User: The target is a bacterial polymerase nucleotidyl transferase domain-containing protein: MPETESELNNIVLSFINTLKSKGIMLEKVYLYGSRAKGTSRPDSDIDLILVSPKFSKMPFWKRWEIIGNALAEVMEPIEVLAFSPEEFEEKKEKRAGFLQYIIKQPETIDVVF

The starting antibody Fv, numbered sequentially along each chain, is: VH: QVQLVQSGAEVKKPGSSVKVSCKASGGSLNYRPLSWVRQAPGQGLEWMGWILPLLDQMNYAQKFQGRVIITADESSNTAYMELNSLKSEDTAVYYCAKDQERLRSFSDHYPSLAFAIWGQGTMVTVSS VL: DIVLTQTPLSLPVSLGDQASISCRSSQSLLSSNGNIYLHWYLQKPGQSPKLLIYKASDRLSGVPDRFSGSGSGTDFTLKISRVEAEDLGVYFCSQSMHPTSITFGAGTKLELK

Predicted structure:
Amino acid sequence: MPETESELNNIVLSFINTLKSKGIMLEKVYLYGSRAKGTSRPDSDIDLILVSPKFSKMPFWKRWEIIGNALAEVMEPIEVLAFSPEEFEEKKEKRAGFLQYIIKQPETIDVVF
Amino acid sequence: QVQLVQSGAEVKKPGSSVKVSCKASGGSLNYRPLSWVRQAPGQGLEWMGWILPLLDQMNYAQKFQGRVIITADESSNTAYMELNSLKSEDTAVYYCAKDQERLRSFSDHYPSLAFAIWGQGTMVTVSS
Amino acid sequence: DIVLTQTPLSLPVSLGDQASISCRSSQSLLSSNGNIYLHWYLQKPGQSPKLLIYKASDRLSGVPDRFSGSGSGTDFTLKISRVEAEDLGVYFCSQSMHPTSITFGAGTKLELK
Repeated sequence: MPETESELNNIVLSFINTLKSKGIMLEKVYLYGSRAKGTSRPDSDIDLILVSPKFSKMPFWKRWEIIGNALAEVMEPIEVLAFSPEEFEEKKEKRAGFLQYIIKQPETIDVVF
Repeated sequence: QVQLVQSGAEVKKPGSSVKVSCKASGGSLNYRPLSWVRQAPGQGLEWMGWILPLLDQMNYAQKFQGRVIITADESSNTAYMELNSLKSEDTAVYYCAKDQERLRSFSDHYPSLAFAIWGQGTMVTVSS
Repeated sequence: DIVLTQTPLSLPVSLGDQASISCRSSQSLLSSNGNIYLHWYLQKPGQSPKLLIYKASDRLSGVPDRFSGSGSGTDFTLKISRVEAEDLGVYFCSQSMHPTSITFGAGTKLELK
């Protein structure tokens, strides 16, 4: 469980690198939820949105398989929403949609990696 | 914890359609698959299909392909199952069901399609 | 589709007995990721099914430890070490090896002699 912002960042970067080692190069990563707001408890999930071109022709259940294997290596409570770039742009433009709301919040963090 | 509440019982004539709703509370339907499973009286369980509402992606069991339409409404947190061209063999209890929400367990790192959360069921009776 | 065959179809017991229910799969349920996609449910009269065991051997939170699951790629067993009255009902196995085709066994009715 990350207790500091530095520990949280190390966990997220480790997860990104684990996905890279499995052939999933990420285009964008966003941190949202209680960890982004600064309202988290020690047992709060790390909520991530992932965008990768590798998902463009991949059914979402195959995305879950790869992401699940990476999560088993990292062993941290990460919740993932995985999009292709096309899906991300489409859902980001959906009026009153969840993704549009999340991305527009000032506390949502564009993770540098 | 997510709770699933379904619409009420329906009596239908052969050849008609039925649309059953499944409303979630205590959590969002959008991020994990929601399945429909039916059970004819005195019979076993039969999976019909699932939807992932966030991506509007569906998979239907081959038996129901062409007759079932599964949809979801993100804003109302409600999923729907429509079964067309009803026959007497379609008389059953229809359930919506989903995986449990993610817990603090590394063994639960992705959906296993093991249904931890079930609606109360909707009886659909098809009789002439 | 993967066929699941449960035996016995009816299992008469006395309270306090050990019970054993078998589920045999027409194909291996062991994935290359090491997970086993076999799950066990109990359905009591007039109720929705309730998940007991997932991934062959993992108990859902709140399920008593008198329930245990085991198995190989095609042969699976649910055991109840000491049957209680609340355990009576119909037990189903299910498989999710391919998320495009989920199937259930025909059920095993656990009932008093």

Where do they meet?

Reply: Heavy-chain loops cover a hydrophobic patch formed by the target's helical Phe60, Trp64 and Phe98 and strand residues Leu81 and Phe83. CDR-H3 also reaches the acidic target residues Asp45 and Glu79, while the light chain touches Trp61. All structures and binding effects here come from a prediction model, not from measurement.

User: With the starting design as the reference, what does heavy-chain p.Leu54Thr do?

Reply: Leu54, in CDR-H2, packs against target Leu81 and Phe83, and its backbone hydrogen-bonds to Lys91. Predicted affinity is essentially unchanged, so the reference stays. Threonine keeps the hydrogen bond but loses the packing, suggesting that leucine's reach is dispensable.

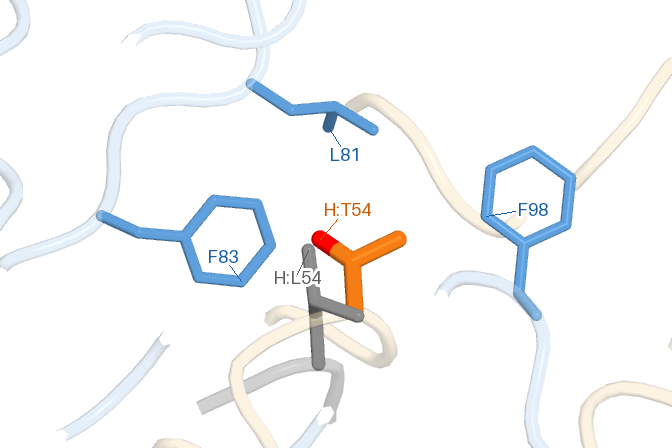
Heavy-chain p.Leu54Thr beside target Leu81, Phe83 and Phe98, with the old side chain gray, the new orange and target residues blue. Dashes in these pictures mark polar contacts in a single prediction; some don't hold up in repeat predictions, and the text doesn't count them.

User: What about heavy-chain p.Pro33Trp, p.Arg102Trp and p.Phe106Tyr together?

Reply: Pro33 in CDR-H1 rests on target Phe60 and Trp64. In CDR-H3, Arg102 forms a salt bridge with target Glu79, and Phe106 touches Met75 and Glu76. The mutant scores far below the reference and is dropped. The model cannot place it reliably. Crowding or the lost charge might matter, but no single change can be blamed.

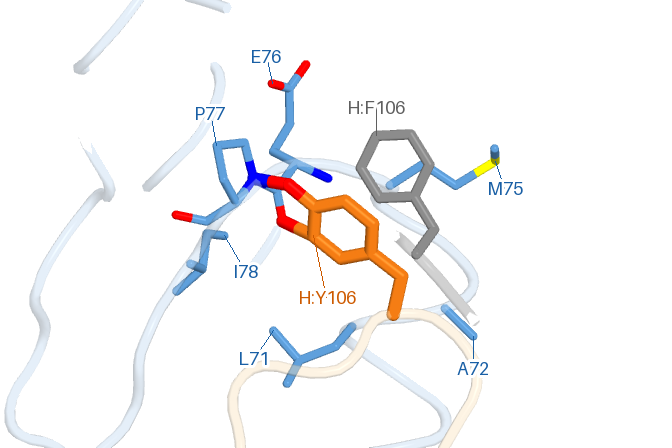
Heavy-chain p.Phe106Tyr near target Leu71, Met75, Glu76 and Pro77.

User: And heavy-chain p.Leu55Phe?

Reply: Leu55, in CDR-H2, touches only target Phe83. Predicted affinity rises, making this mutant the reference. The new ring spans target Phe60, Ala82 and Phe83, probably filling the hydrophobic surface between helix and strand more completely.

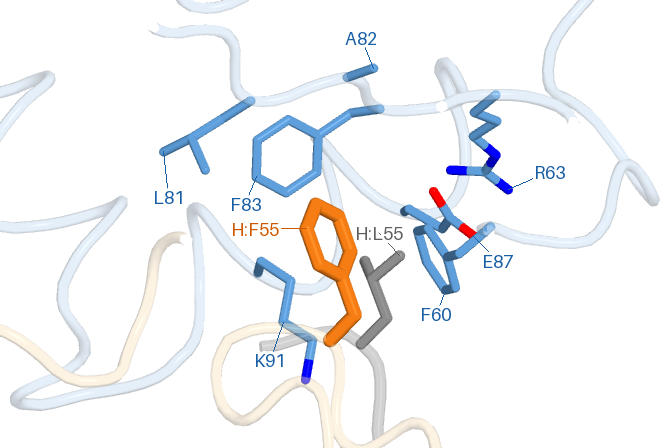
Heavy-chain p.Leu55Phe with target Phe60, Ala82 and Phe83.

User: How does heavy-chain p.Asp108Asn fare?

Reply: Asp108, in CDR-H3, has no consistent target partner. The mutant scores level with the reference and is not kept. Asparagine finds no partner either, so this charge seems unimportant, although heavy-chain Phe106 loses contact with target Met75 and Glu76.

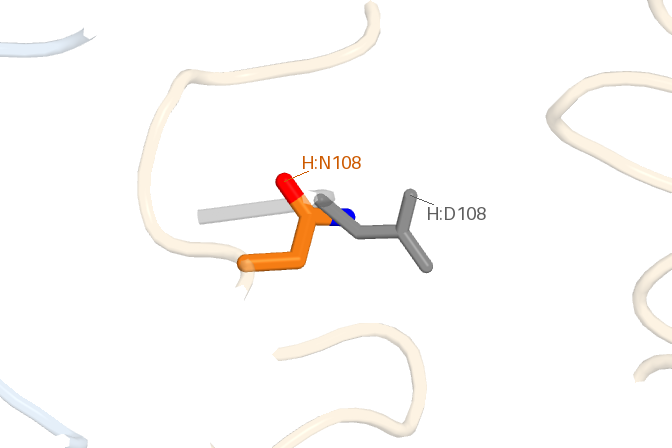
Heavy-chain p.Asp108Asn, with no target residue close enough to draw.

User: What happens with heavy-chain p.Leu54Val?

Reply: Leu54 now lies against target Leu81, Phe83 and Phe98. The change is expected to enhance affinity and joins the reference. Valine retains the two phenylalanine contacts and gives up Leu81. It may fit better beside heavy-chain Phe55 while staying nonpolar, unlike the similarly sized threonine tried earlier.

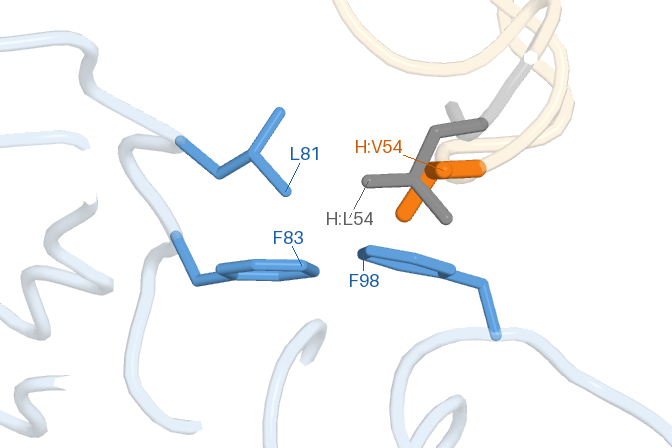
Heavy-chain p.Leu54Val with target Leu81, Phe83 and Phe98.

User: And heavy-chain p.Phe55Val?

Reply: Phe55 covers target Phe60, Leu81, Ala82 and Phe83. Predicted affinity falls sharply, so phenylalanine stays. Valine still meets Phe60 and Phe83 but misses Leu81 and Ala82, apparently being too short to fill the site.

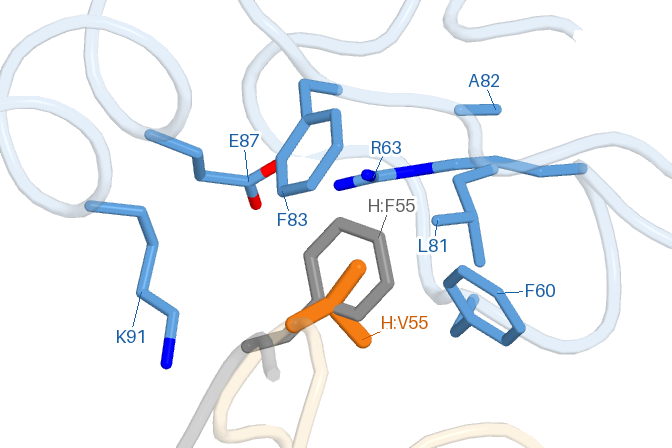
Heavy-chain p.Phe55Val with target Phe60, Leu81, Ala82 and Phe83.

User: What about combining heavy-chain p.Leu34Val, p.Arg104Ser and p.Pro111Arg?

Reply: In the current reference, Leu34 in CDR-H1 and Arg104 in CDR-H3 make no lasting target contact, while Pro111 in CDR-H3 rests on target Trp64. The mutant is more likely to bind, by the model, and all three changes carry forward. Val34 and Ser104 remain unengaged. Arg111 packs against target Trp61 and forms a salt bridge with Glu65, a plausible contribution, though its effect is not isolated.

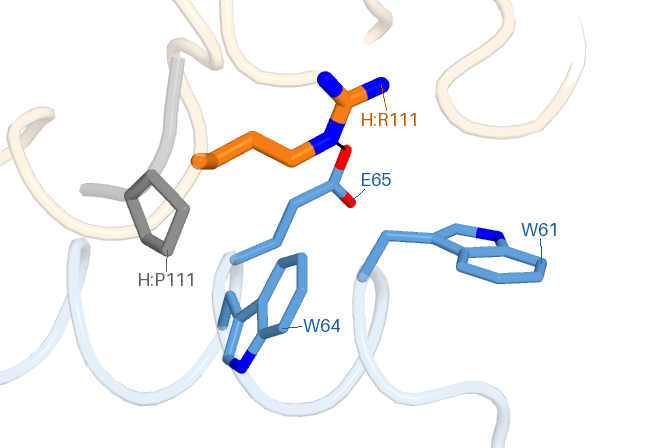
Heavy-chain p.Pro111Arg with target Trp61, Trp64 and Glu65.

User: What does light-chain p.Thr100Gln do?

Reply: Thr100, in CDR-L3, leans on target Trp61. The change is expected to hurt binding and is set aside. Glutamine touches the same residue, so the local contacts do not explain the drop. Elsewhere, heavy-chain Tyr110 loses its hydrogen bond to target Glu79.

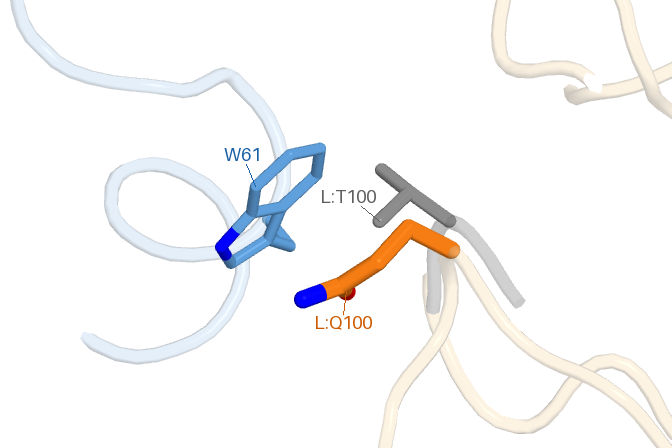
Light-chain p.Thr100Gln beside target Trp61.

User: And heavy-chain p.Leu103Arg?

Reply: Leu103, in CDR-H3, has no stable hold on the target. This mutant scores below the reference, which stands. Arginine gains a salt bridge and a backbone hydrogen bond with target Asp43 and touches Pro77. However, heavy-chain Arg111 stops packing against target Glu65 and other contacts shift, so reaching the acidic loop may compromise the overall fit.

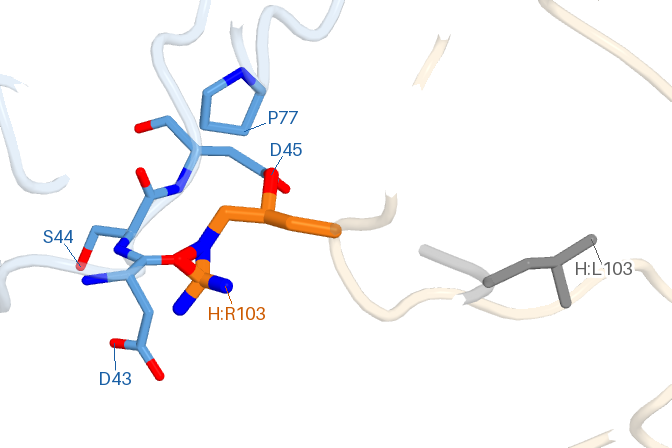
Heavy-chain p.Leu103Arg near target Asp43, Asp45 and Pro77, with the old binder overlaid on the new pose.

User: How do heavy-chain p.Tyr31Leu, p.Glu101Leu and p.Ser107Ile fare together?

Reply: Tyr31 in CDR-H1 contacts target Tyr32, Leu81 and Phe98. In CDR-H3, Glu101 sits near the like-charged target Asp45, and Ser107 lies against Gly68 and Ala72. Predicted affinity falls, and none is kept. Leu31 loses target Tyr32, Leu101 has no partner, and Ile107 only grazes Ala72. Any relief of repulsion seems outweighed, but the cause cannot be singled out.

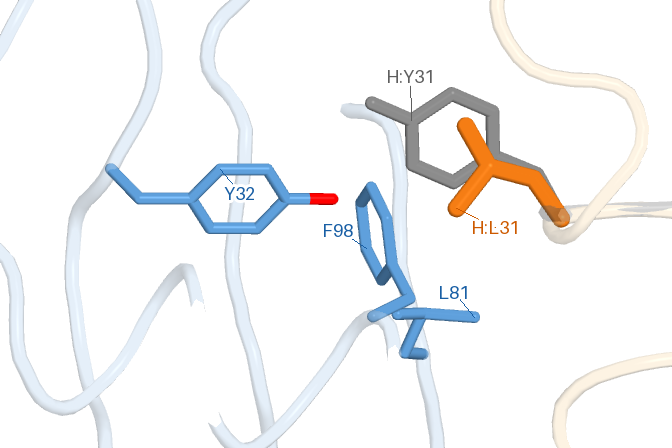
Heavy-chain p.Tyr31Leu with target Tyr32, Leu81 and Phe98.

User: What about heavy-chain p.Tyr110Arg?

Reply: Tyr110, in CDR-H3, packs against target Trp64, Ile67, Leu71, Glu79 and Val80, hydrogen-bonding to Glu79 and the backbones of Ile78 and Val80. The change is expected to reduce affinity greatly, so tyrosine stays. Arginine retains only Trp64. A flexible, charged chain seems unable to replace a ring that both covers the helix and bonds to the strand.

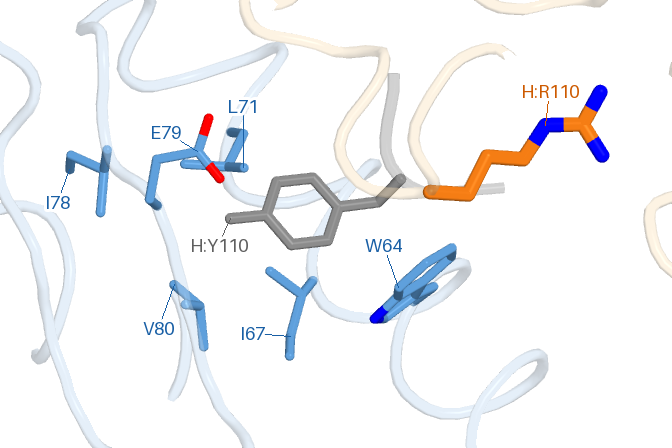
Heavy-chain p.Tyr110Arg with target Trp64, Ile67, Leu71, Glu79 and Val80.

User: And heavy-chain p.Leu52Arg?

Reply: Leu52, in CDR-H2, nestles against target Phe60 and Trp64. This mutant is much less likely to bind, by the model, and is discarded. No trustworthy arrangement emerges, perhaps because a long, charged side chain is costly to bury in this aromatic patch.

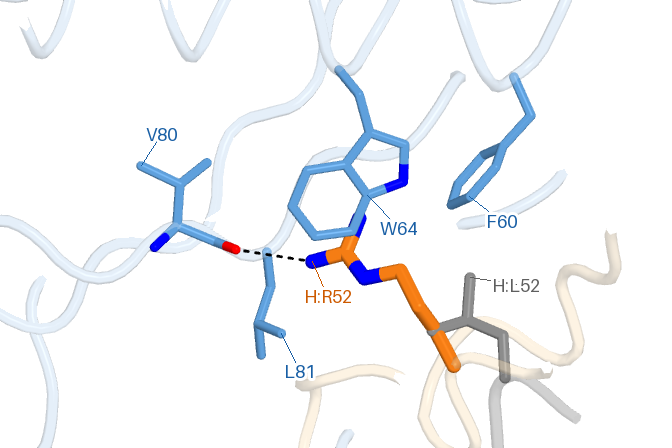
Heavy-chain p.Leu52Arg with target Phe60, Trp64, Val80 and Leu81.

User: What happens with heavy-chain p.Tyr31Thr?

Reply: Tyr31 touches target Tyr32, Leu81 and Phe98. The mutant scores above the reference and replaces it. Threonine keeps Leu81 and Phe98, while heavy-chain Arg32 gains a salt bridge with target Glu79 and Phe55 regains Leu81. Less bulk may let the loops settle better, though those gains also appear in a lower-scoring mutant.

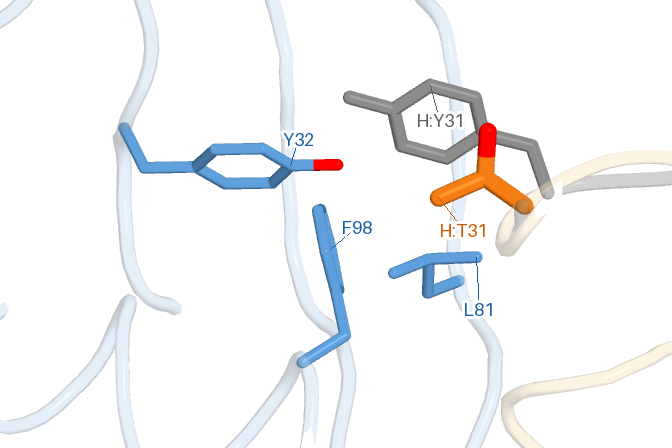
Heavy-chain p.Tyr31Thr with target Tyr32, Leu81 and Phe98.

User: What about heavy-chain p.Ser28Asp, p.Thr31Ser and p.Arg32Gly together?

Reply: All lie in CDR-H1. Ser28 brushes target Phe98, Thr31 contacts Leu81 and Phe98, and Arg32 pairs with Glu79. Predicted affinity falls steeply, leaving the reference in place. Asp28 still just brushes Phe98, while Ser31 and Gly32 lose their partners. Both the missing packing and the missing salt bridge may contribute.

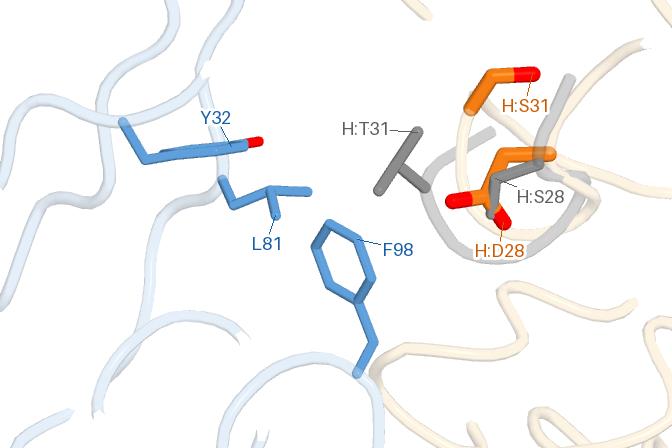
Heavy-chain p.Thr31Ser and p.Ser28Asp near target Tyr32, Leu81 and Phe98.

User: And heavy-chain p.Phe55Pro?

Reply: Phe55 again spans target Phe60, Leu81, Ala82 and Phe83. The change is expected to hurt binding badly and is not adopted. Like valine, proline misses Leu81 and Ala82, reinforcing the inference that this position needs a large side chain.

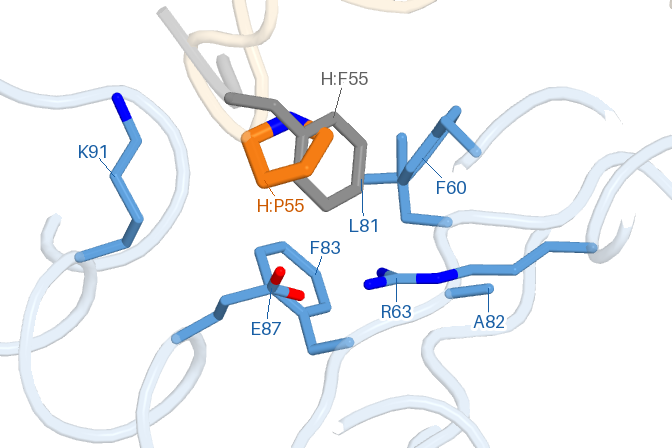
Heavy-chain p.Phe55Pro with target Phe60, Leu81, Ala82 and Phe83.

User: What does heavy-chain p.Phe106Tyr do alone?

Reply: Phe106 now contacts target Leu71, Met75, Glu76 and Pro77. Predicted affinity holds about steady, and so does the reference. Tyrosine keeps all but Leu71, which heavy-chain Tyr110 picks up. Its hydroxyl seems tolerated, hinting that the tryptophans were the trouble in the earlier combination, although the background differs.

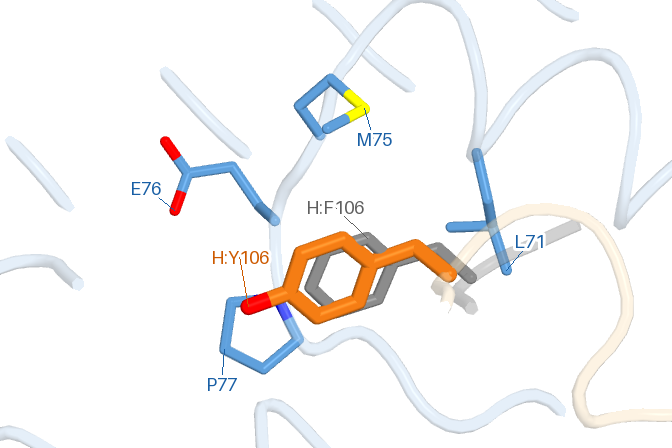
Heavy-chain p.Phe106Tyr with target Leu71, Met75, Glu76 and Pro77.

User: Which design is best overall?

Reply: The one carrying heavy-chain p.Tyr31Thr, p.Leu34Val, p.Leu54Val, p.Leu55Phe, p.Arg104Ser and p.Pro111Arg. It scores far above the start, with a confidently predicted interface: VH: QVQLVQSGAEVKKPGSSVKVSCKASGGSLNTRPVSWVRQAPGQGLEWMGWILPVFDQMNYAQKFQGRVIITADESSNTAYMELNSLKSEDTAVYYCAKDQERLSSFSDHYRSLAFAIWGQGTMVTVSS VL: DIVLTQTPLSLPVSLGDQASISCRSSQSLLSSNGNIYLHWYLQKPGQSPKLLIYKASDRLSGVPDRFSGSGSGTDFTLKISRVEAEDLGVYFCSQSMHPTSITFGAGTKLELK

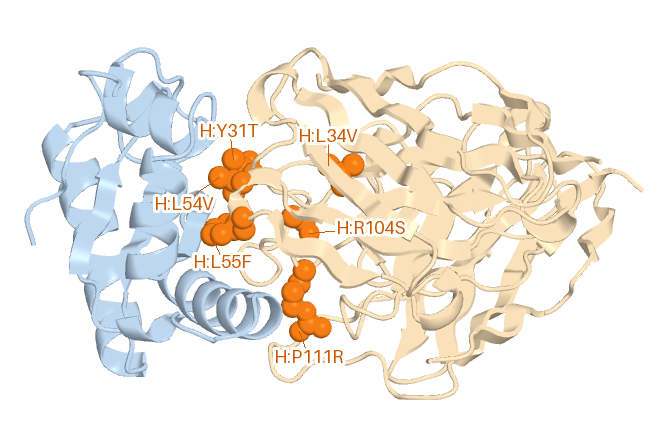
The final complex, with the target pale blue, the binder pale orange and side chains that differ from the start as orange spheres.

User: What does this target want from a binder?

Reply: The predictions favor well-fitted hydrophobic coverage, supplied mostly by the heavy chain. Heavy-chain Phe55 provides a large ring over target Phe60 and Leu81 to Phe83, while Tyr110 combines packing on target Trp64 with hydrogen bonding to the Val80 backbone. Compact, branched residues suit heavy-chain 31 and 54 beside target Phe98, and either phenylalanine or tyrosine suits heavy-chain 106.

Salt bridges complete the modelled interface: heavy-chain Arg32 with target Glu79, Arg102 with Asp45, and framework Glu74 with Lys94. Their individual worth is untested, and adding one through heavy-chain Arg103 lowers predicted affinity.

The predictions argue against shrinking heavy-chain 55, placing arginine at heavy-chain 52 or 110, putting glutamine at light-chain 100, and stripping heavy-chain 31 and 32 of their contacts together.